# Side-chain swaps in a nanobody against a CRM domain

The target was a CRM domain-containing protein from Nitrosomonadales, and the sequence used may represent one domain of it. The binding site was mostly helical, with additional residues in loops. The binder was a nanobody of 113 residues.

Target sequence: MNSKAIAYLRSLAHTLNPVVRIGNKGLSASVITEIDLNLNAHELIKIKIQNNDRSVRESMLIEICGALQATAVHHIGLQIIVYRQASEPKIVIPK

Starting nanobody: QVQLQESGGGLVQPGGSLRLSCAASGTTLRNKVLGWYRQAPGKERELVASILRNGRLLYAESVEGRFTISRDNVKNTLYLQMNSLKPEDTAMYYCRDLTGDSWGQGTQVTVSS

Co-folded model of the target and the binder:
């Protein structure tokens, strides 16, 4: 995905509320399953990671995207944004 | 009108096996995100195993290698094969259609020595 597409998705994500929260138990099968469900429903989602170590949060973002074949859109503060196009696309990314 | 009905629970000795079934009516289980959950007395309900939309299988760490989730689209039934059962596996087990946001009524599994 090119940088113009990423910038567009970041602009859309600004107004989103987190739909998934990752707590002290970290990235589990339950969390991954919930993220998959929300990507199917919304395509672009915000996830709050309750961990103050940025390198840990970045590692989780990479792992989520690898496990779910999703695109990393943003990592700001305690929030990460991921995108995956649904089988019936809802978000139109300008060229 | 969507109904999920669990069966196959019971009393079993440690090391034993059980197979749970979850028969669905009023909906198809095909292409759904599905899961088995469990809740022991005084504890939070927790995911045991799931099938993602693309068919990928996930397991809680505590059951990986012992439990197997599967789906039979012809019978419209979700299964949980539970092997090498431990007292810690004692709980009420629930199936869930996460896509349709439906729960079964639960089936009790008791593992006692």
């Amino acid at each position: 995905m090119n940088s113009k597409a990423i910038a567009y998705l970041r602009s859309l994500a600004h107004t989103l509320n987190p739909v998934v929260r990752i707590g002290n138990k970290g990235l589990s099968a339950s969390v991954i399953t919930e993220i998959d469900l929300n990507l199917n429903a919304h395509e672009l989602i915000k996830i709050k990671i309750q961990n103050n170590d940025r390198s840990v949060r970045e590692s989780m973002l990479i792992e989520i995207c690898g496990a779910l074949q999703a695109t990393a859109v943003h990592h700001i503060g305690l929030q990460i944004i991921v995108y995956r196009q649904a089988s019936e696309p809802k978000i139109v990314i300008p060229k | 009108q969507v109904q999920l009905q669990e069966s196959g629970g019971g009393l079993v000795q440690p090391g034993g096996s059980l197979r749970l079934s979850c028969a669905a009516s009023g909906t198809t289980l095909r292409n759904k995100v599905l899961g088995w959950y469990r809740q022991a007395p005084g504890k939070e309900r927790e995911l045991v195993a799931s099938i993602l939309r693309n068919g990928r299988l996930l397991y809680a760490e505590s059951v990986e290698g012992r439990f197997t989730i599967s789906r039979d689209n012809v019978k419209n039934t979700l299964y949980l094969q539970m092997n090498s059962l431990k007292p810690e596996d004692t709980a009420m087990y629930y199936c869930r259609d996460l896509t349709g946001d439906s729960w079964g009524q639960g089936t009790q599994v008791t593992v006692s020595s």

Residues are numbered sequentially along each chain, without an antibody numbering scheme. All structures and binding changes described here were computed, and none was observed in an experiment.

The site comprised the target's helical residues Ala29, Ser30, Ile32, Thr33, Asp36, Leu37, Asn40, Gly66, Ala67 and Leu68, with Gln69 and Arg84 in loops. The starting nanobody met it through Val33 in CDR1, Leu47 in the framework, Leu98 in CDR3, and Ser50, Leu52, Arg53, Arg56 and Leu58 in CDR2. Each design made one swap in the parent, meaning the best nanobody up to that point, and was compared with it.

## Design 1: Leu98→Phe

Swapping Leu98→Phe in CDR3 made the modelled interaction much weaker. Leucine had packed against the target's Leu37, whereas the variant could not be placed reliably on the target. Phenylalanine is also hydrophobic, but its rigid ring may have needed more room than this spot allowed. The starting nanobody remained the parent.

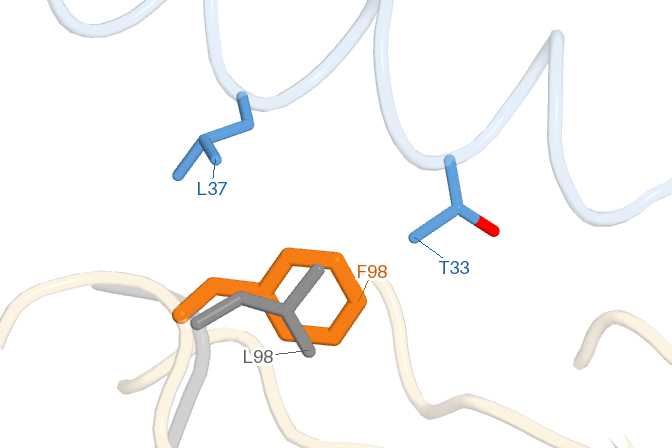
Leu98→Phe overlaid on the parent's pose near Thr33 and Leu37, with the old side chain gray, the new one orange and target residues blue, as in all close-ups. Each close-up shows one of several predicted models, with close polar atoms joined by dashes; the text follows the consensus of the predictions, so the two can differ.

## Design 2: Leu58→Ile

With Leu58→Ile in CDR2, the modelled interaction was essentially unchanged. Isoleucine rested against the target's Ala29 and Ile32, just as leucine had. The two side chains share their size and nonpolar character, and this patch apparently tolerated the shifted branch point. The parent kept leucine.

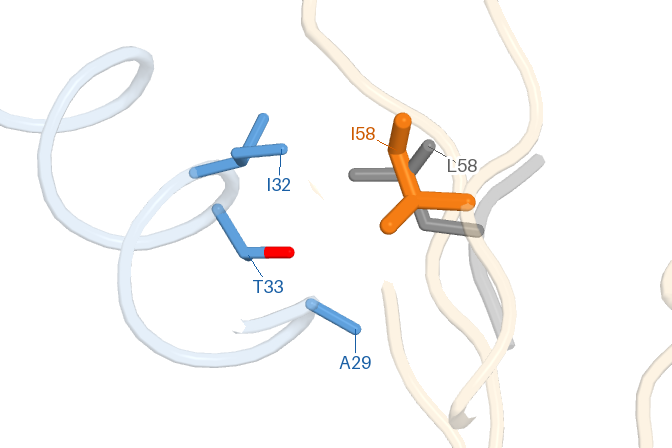
Leu58→Ile beside the target's Ala29, Ile32 and Thr33.

## Design 3: Leu52→Phe

The CDR2 swap Leu52→Phe weakened the modelled interaction greatly and was discarded. Leucine had lain against the target's Thr33 and Asp36, about one helical turn apart. With phenylalanine, no dependable binding arrangement emerged, which suggests that a broad ring fitted this surface poorly.

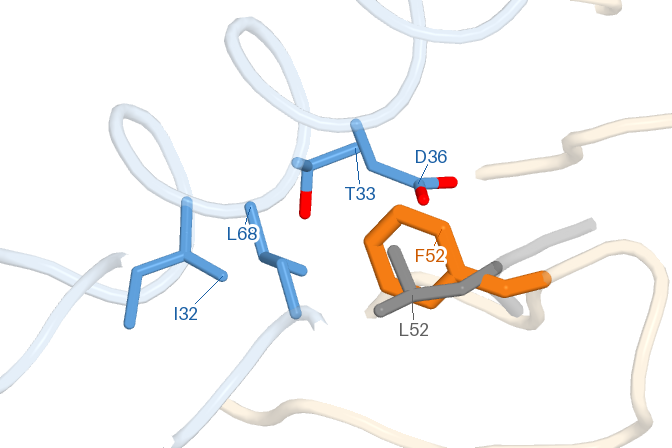
Leu52→Phe superimposed on the parent's pose, with the target's Ile32, Thr33, Asp36 and Leu68.

## Design 4: Leu52→Met

Leu52→Met also left the modelled interaction far weaker. Leucine's packing on the target's Thr33 and Asp36 gave way to an uncertain binding position. Methionine is nonpolar and close to leucine in volume, but unbranched and more flexible, so shape probably mattered as well as size. Leucine stayed.

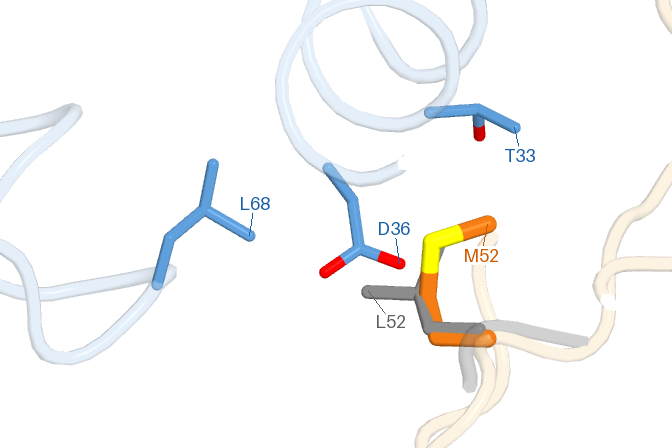
Leu52→Met placed on the parent's pose, near the target's Thr33, Asp36 and Leu68.

## Design 5: Leu98→Arg

A much weaker modelled interaction followed Leu98→Arg, and the swap was dropped. A long, charged side chain replaced the nonpolar partner of the target's Leu37, and the complex lost any well-defined geometry. Arginine and phenylalanine are both larger than leucine, so limited space could account for both results, with charge a possible further cost here.

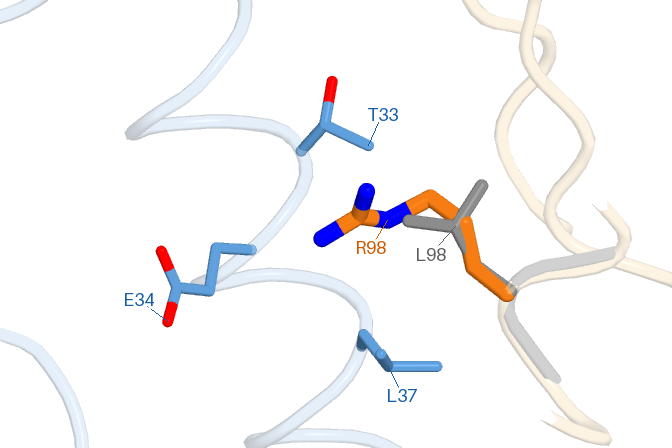
Leu98→Arg overlaid on the parent's pose, with the target's Thr33, Glu34 and Leu37.

## Design 6: Leu58→Asn

Leu58→Asn made the modelled interaction far weaker and was not kept. The variant had no trustworthy placement on the target. Asparagine roughly resembles leucine in outline, but the target's Ala29 and Ile32 side chains, which leucine had covered, offer an amide no hydrogen bonds. Burying a polar group there was probably costly.

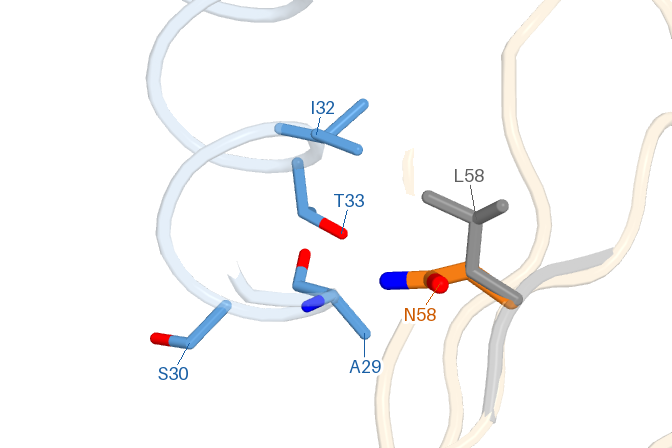
Leu58→Asn superimposed on the parent's pose, beside the target's Ala29, Ser30, Ile32 and Thr33.

## Design 7: Leu58→Phe

The modelled interaction weakened sharply with Leu58→Phe, so leucine was retained. Where leucine had fitted against the target's Ala29 and Ile32, phenylalanine gave no convincing complex. Taken with isoleucine and asparagine, this implied that the patch needed a side chain that was both nonpolar and compact.

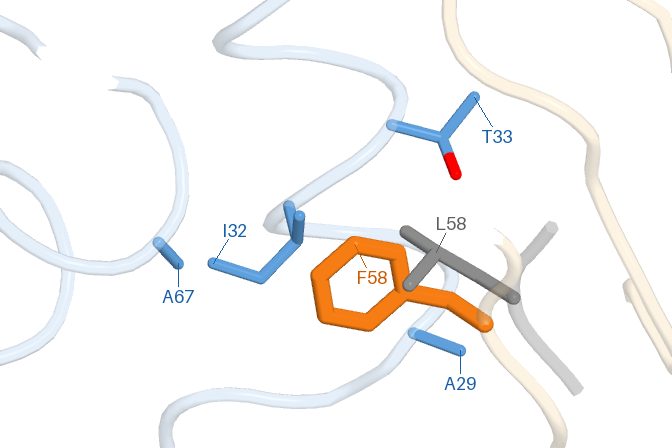
Leu58→Phe with the target's Ala29, Ile32, Thr33 and Ala67.

## Design 8: Arg56→Tyr

Swapping Arg56→Tyr in CDR2 produced a much weaker modelled interaction. Arginine had hydrogen-bonded to the backbone of the target's Ala67, while the tyrosine variant's position was uncertain. A stiff ring may have been hard to accommodate where a flexible chain had lain, although the lost bond and the added ring could not be judged separately. The parent was unchanged.

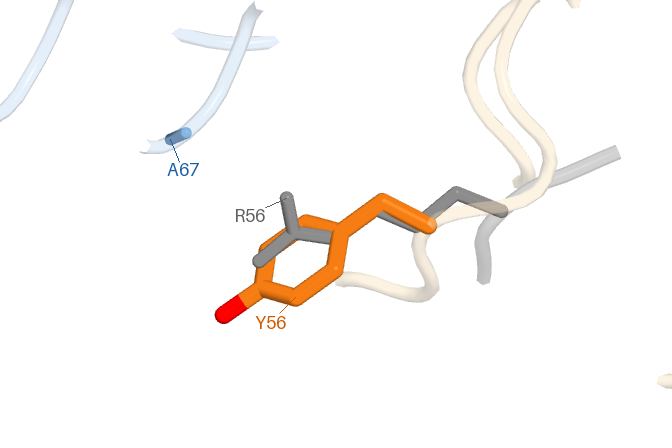
Arg56→Tyr near the target's Ala67.

## Design 9: Arg53→Ser

Arg53→Ser in CDR2 made the modelled interaction much stronger, and this design became the parent. Arginine had packed against the target's Asn40 and made a backbone hydrogen bond to Asp36. Serine gave up the packing, kept the backbone bond, and added hydrogen bonds to the target's Asp36 and Arg84. Next door, the binder's Asn54 gained a hydrogen bond to the backbone of the target's Ala67.

A hydroxyl can both donate and accept hydrogen bonds, which suits a place between an acidic and a basic residue. Removing a bulky positive group from the neighbourhood of the target's Arg84 may also have helped the loop settle.

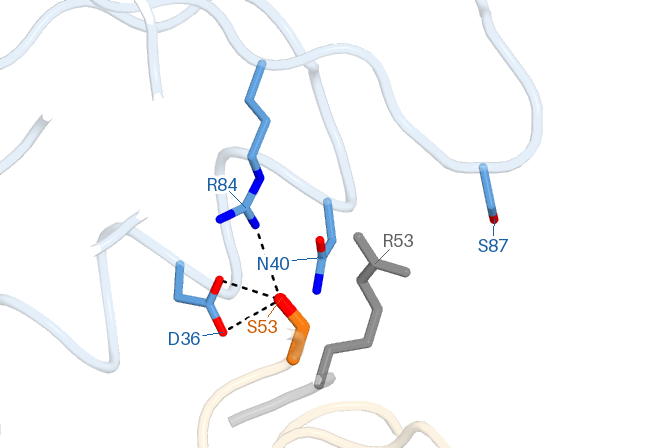
Arg53→Ser among the target's Asp36, Asn40, Arg84 and Ser87.

## Design 10: Thr99→Val

With Thr99→Val in CDR3, the modelled interaction became weaker. Both residues only grazed the target's Leu37, so exchanging a hydroxyl for a methyl group brought no useful packing. The binder's Asn54 also lost its hydrogen bond to the target's Ala67 backbone, though the local contacts did not explain this distant change. The parent kept threonine.

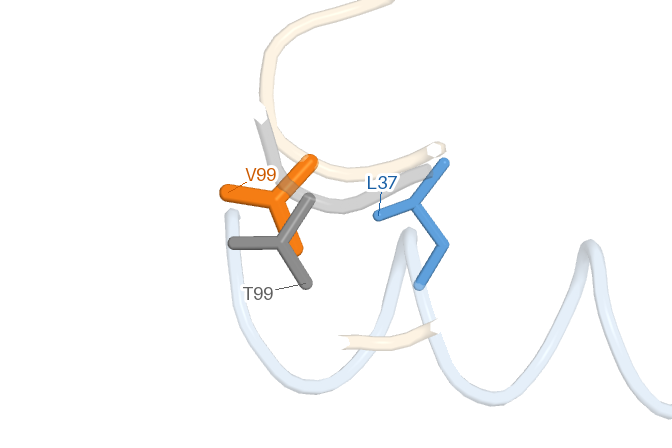
Thr99→Val near the target's Leu37.

## Design 11: Val33→Ile

The CDR1 swap Val33→Ile strengthened the modelled interaction. In the parent, the binder's Val33 only brushed the target's Thr33, Asp36, Leu37 and Asn40, whereas isoleucine packed against Asp36 and Leu37. Its extra carbon probably closed a small gap while preserving valine's branching near the backbone. This design, carrying both Ser53 and Ile33, became the parent.

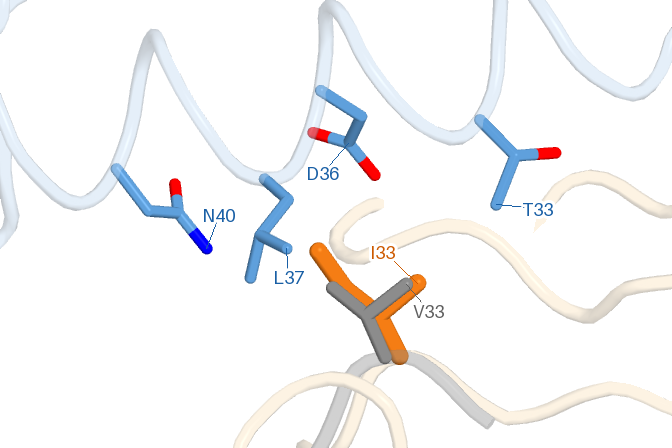
The binder's Val33→Ile swap facing the target's Thr33, Asp36, Leu37 and Asn40.

## Design 12: Arg56→Leu

Arg56→Leu left the modelled interaction about the same and was not adopted. In this parent, arginine packed against the target's Ala67 without its original hydrogen bond, and leucine made only slight contact there. Neither positive charge nor close packing seemed essential at this stage. The different result with tyrosine could reflect its ring or the earlier parent in which it was tried.

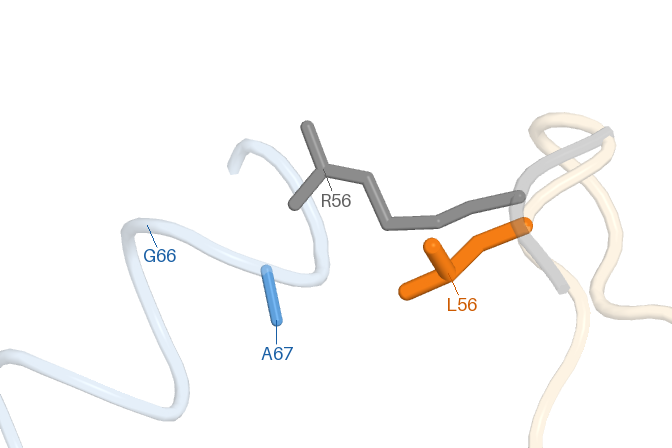
Arg56→Leu beside the target's Gly66 and Ala67.

## Design 13: Ser50→Asp

The modelled interaction was far weaker after Ser50→Asp in CDR2. Aspartate, like serine, both hydrogen-bonded to the target's Thr33 and packed against it, so the contacts alone did not explain the loss. One possible cause was the cost of stripping water from a carboxylate with no positive target partner to compensate. Serine was retained.

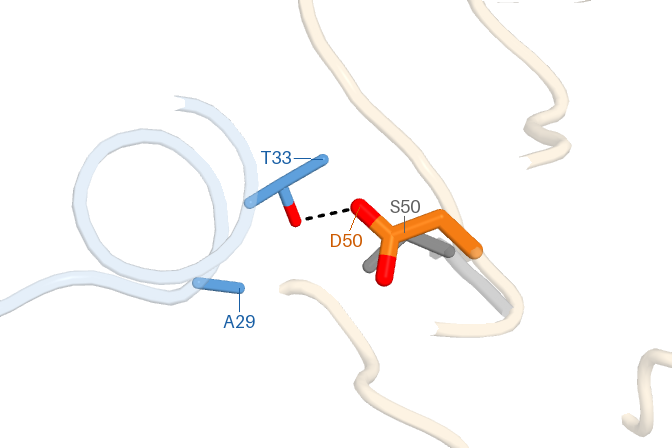
Ser50→Asp next to the target's Ala29 and Thr33.

## Design 14: Leu52→Pro

Leu52→Pro greatly weakened the modelled interaction and was set aside. Proline still packed on the target's Asp36 but lost leucine's contact with Thr33. Its short ring probably covered too little of the helix, and its restricted backbone may have strained the loop that carried Ser53.

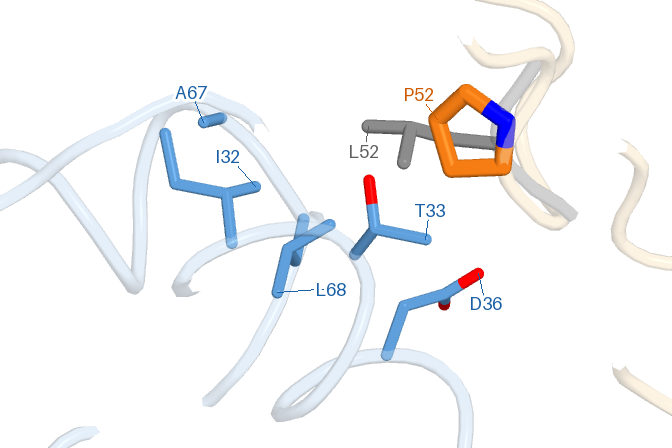
Leu52→Pro with the target's Ile32, Thr33, Asp36, Ala67 and Leu68.

## Design 15: Leu52→Lys

Under Leu52→Lys, the modelled interaction again became much weaker, and the parent stood. Lysine might seem a natural partner for the target's Asp36, but leucine's packing there and on Thr33 was replaced by no reliable binding mode. Aromatic, flexible, cyclic and charged replacements had all fared poorly, pointing to a close fit for leucine's branched, nonpolar shape.

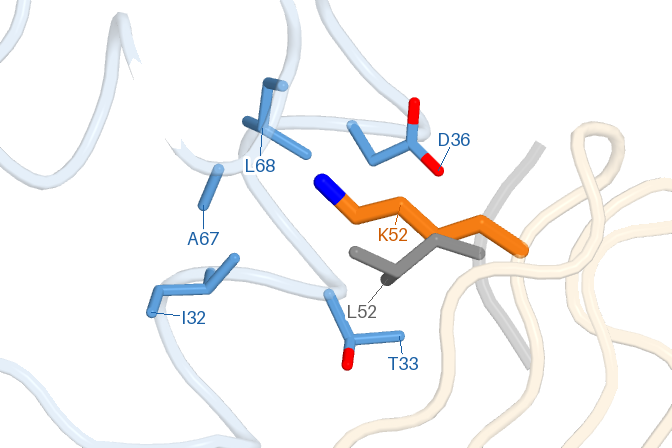
Leu52→Lys laid over the parent's pose, with the target's Ile32, Thr33, Asp36, Ala67 and Leu68.

## Design 16: Tyr59→Leu

Tyr59→Leu in CDR2 made no appreciable difference to the modelled interaction. Both side chains had only marginal contact with the target's Ala29, so the ring and hydroxyl probably contributed little to the interface. The parent kept tyrosine.

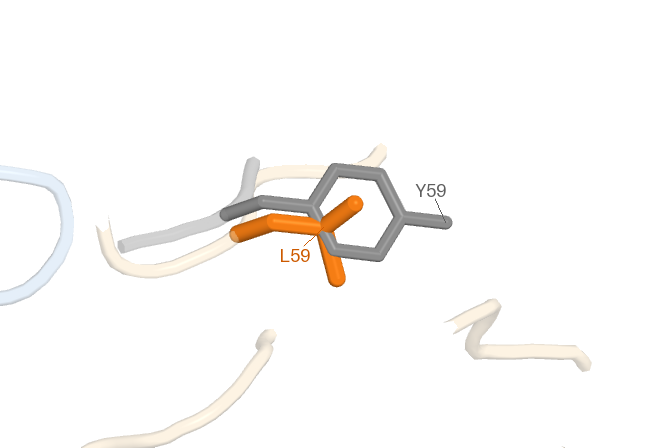
Tyr59→Leu, with no target residue close enough to be drawn.

## Design 17: Asn54→Ser

The modelled interaction held roughly steady with Asn54→Ser in CDR2. Asparagine had hydrogen-bonded to the backbone of the target's Ala67, while the shorter serine made no persistent target contact. The binder's Ser53 also lost its bond to the target's Arg84. These bonds may have added little net benefit, as can happen when water is a competing partner. The swap was not carried forward.

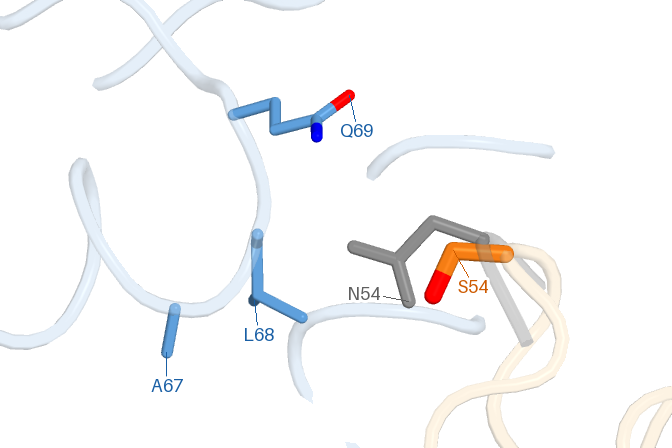
Asn54→Ser near the target's Ala67, Leu68 and Gln69.

## Design 18: Ser53→Asp

Ser53→Asp made the modelled interaction much weaker, so serine stayed. Aspartate preserved the backbone hydrogen bond to the target's Asp36 and formed a salt bridge with Arg84. However, it replaced serine's side-chain bond to Asp36 with a close approach of two negative charges, and that repulsion probably outweighed the salt bridge. Between oppositely charged target residues, neutral serine had fared better than either arginine or aspartate.

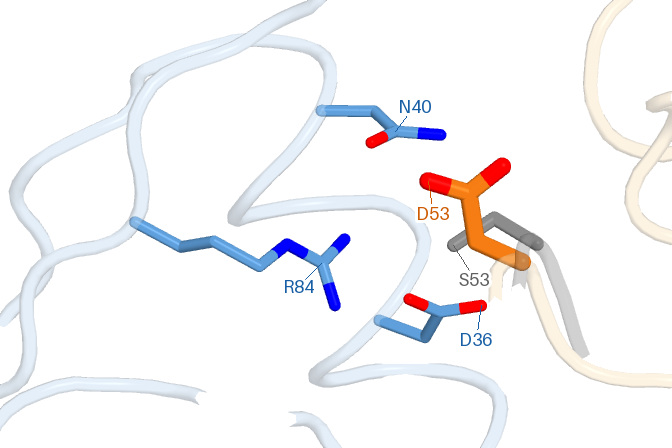
Ser53→Asp among the target's Asp36, Asn40 and Arg84.

## The resulting nanobody

The best design overall was design 11, which combined Arg53→Ser and Val33→Ile. Its modelled interaction was much stronger than that of the starting nanobody, and its interface was predicted with confidence.

Final sequence: QVQLQESGGGLVQPGGSLRLSCAASGTTLRNKILGWYRQAPGKERELVASILSNGRLLYAESVEGRFTISRDNVKNTLYLQMNSLKPEDTAMYYCRDLTGDSWGQGTQVTVSS

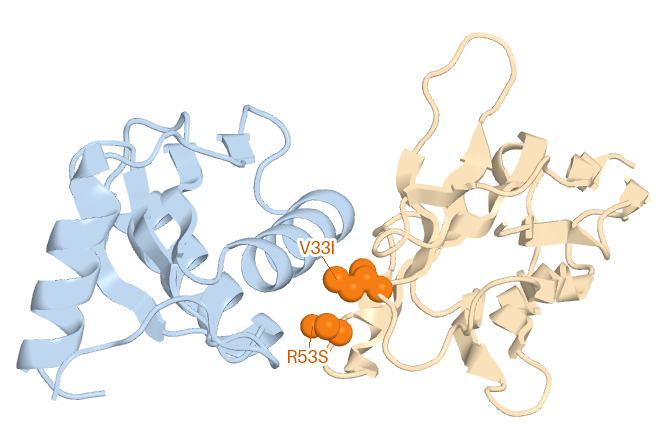
The whole final complex, with the target pale blue, the binder pale orange and the side chains that differ from the start as orange spheres.

## What this target wants from a binder

The predictions favored compact, nonpolar side chains along the target's helix from Ala29 to Leu37. On the binder, that meant leucine at 52 against Thr33 and Asp36, leucine or isoleucine at 58 against Ala29 and Ile32, and isoleucine at 33 against Asp36 and Leu37. Leucine was also preferred at 98, where it packed on the target's Thr33 in the final complex. The binder's Leu47 covered Ala29 and Ser30, but was never varied.

At the polar contacts, the predictions favored small, neutral hydroxyl groups: the binder's Ser50 for the target's Thr33, and Ser53 for Asp36 and, apparently less critically, Arg84. Binder positions 54, 56 and 59 each tolerated a substitution without gain.

The changes to avoid, according to the models, were aromatic rings at binder positions 52, 56, 58 and 98, charged side chains at 50, 52, 53 and 98, methionine or proline at 52, and asparagine at 58. Valine at 99 carried a smaller predicted penalty.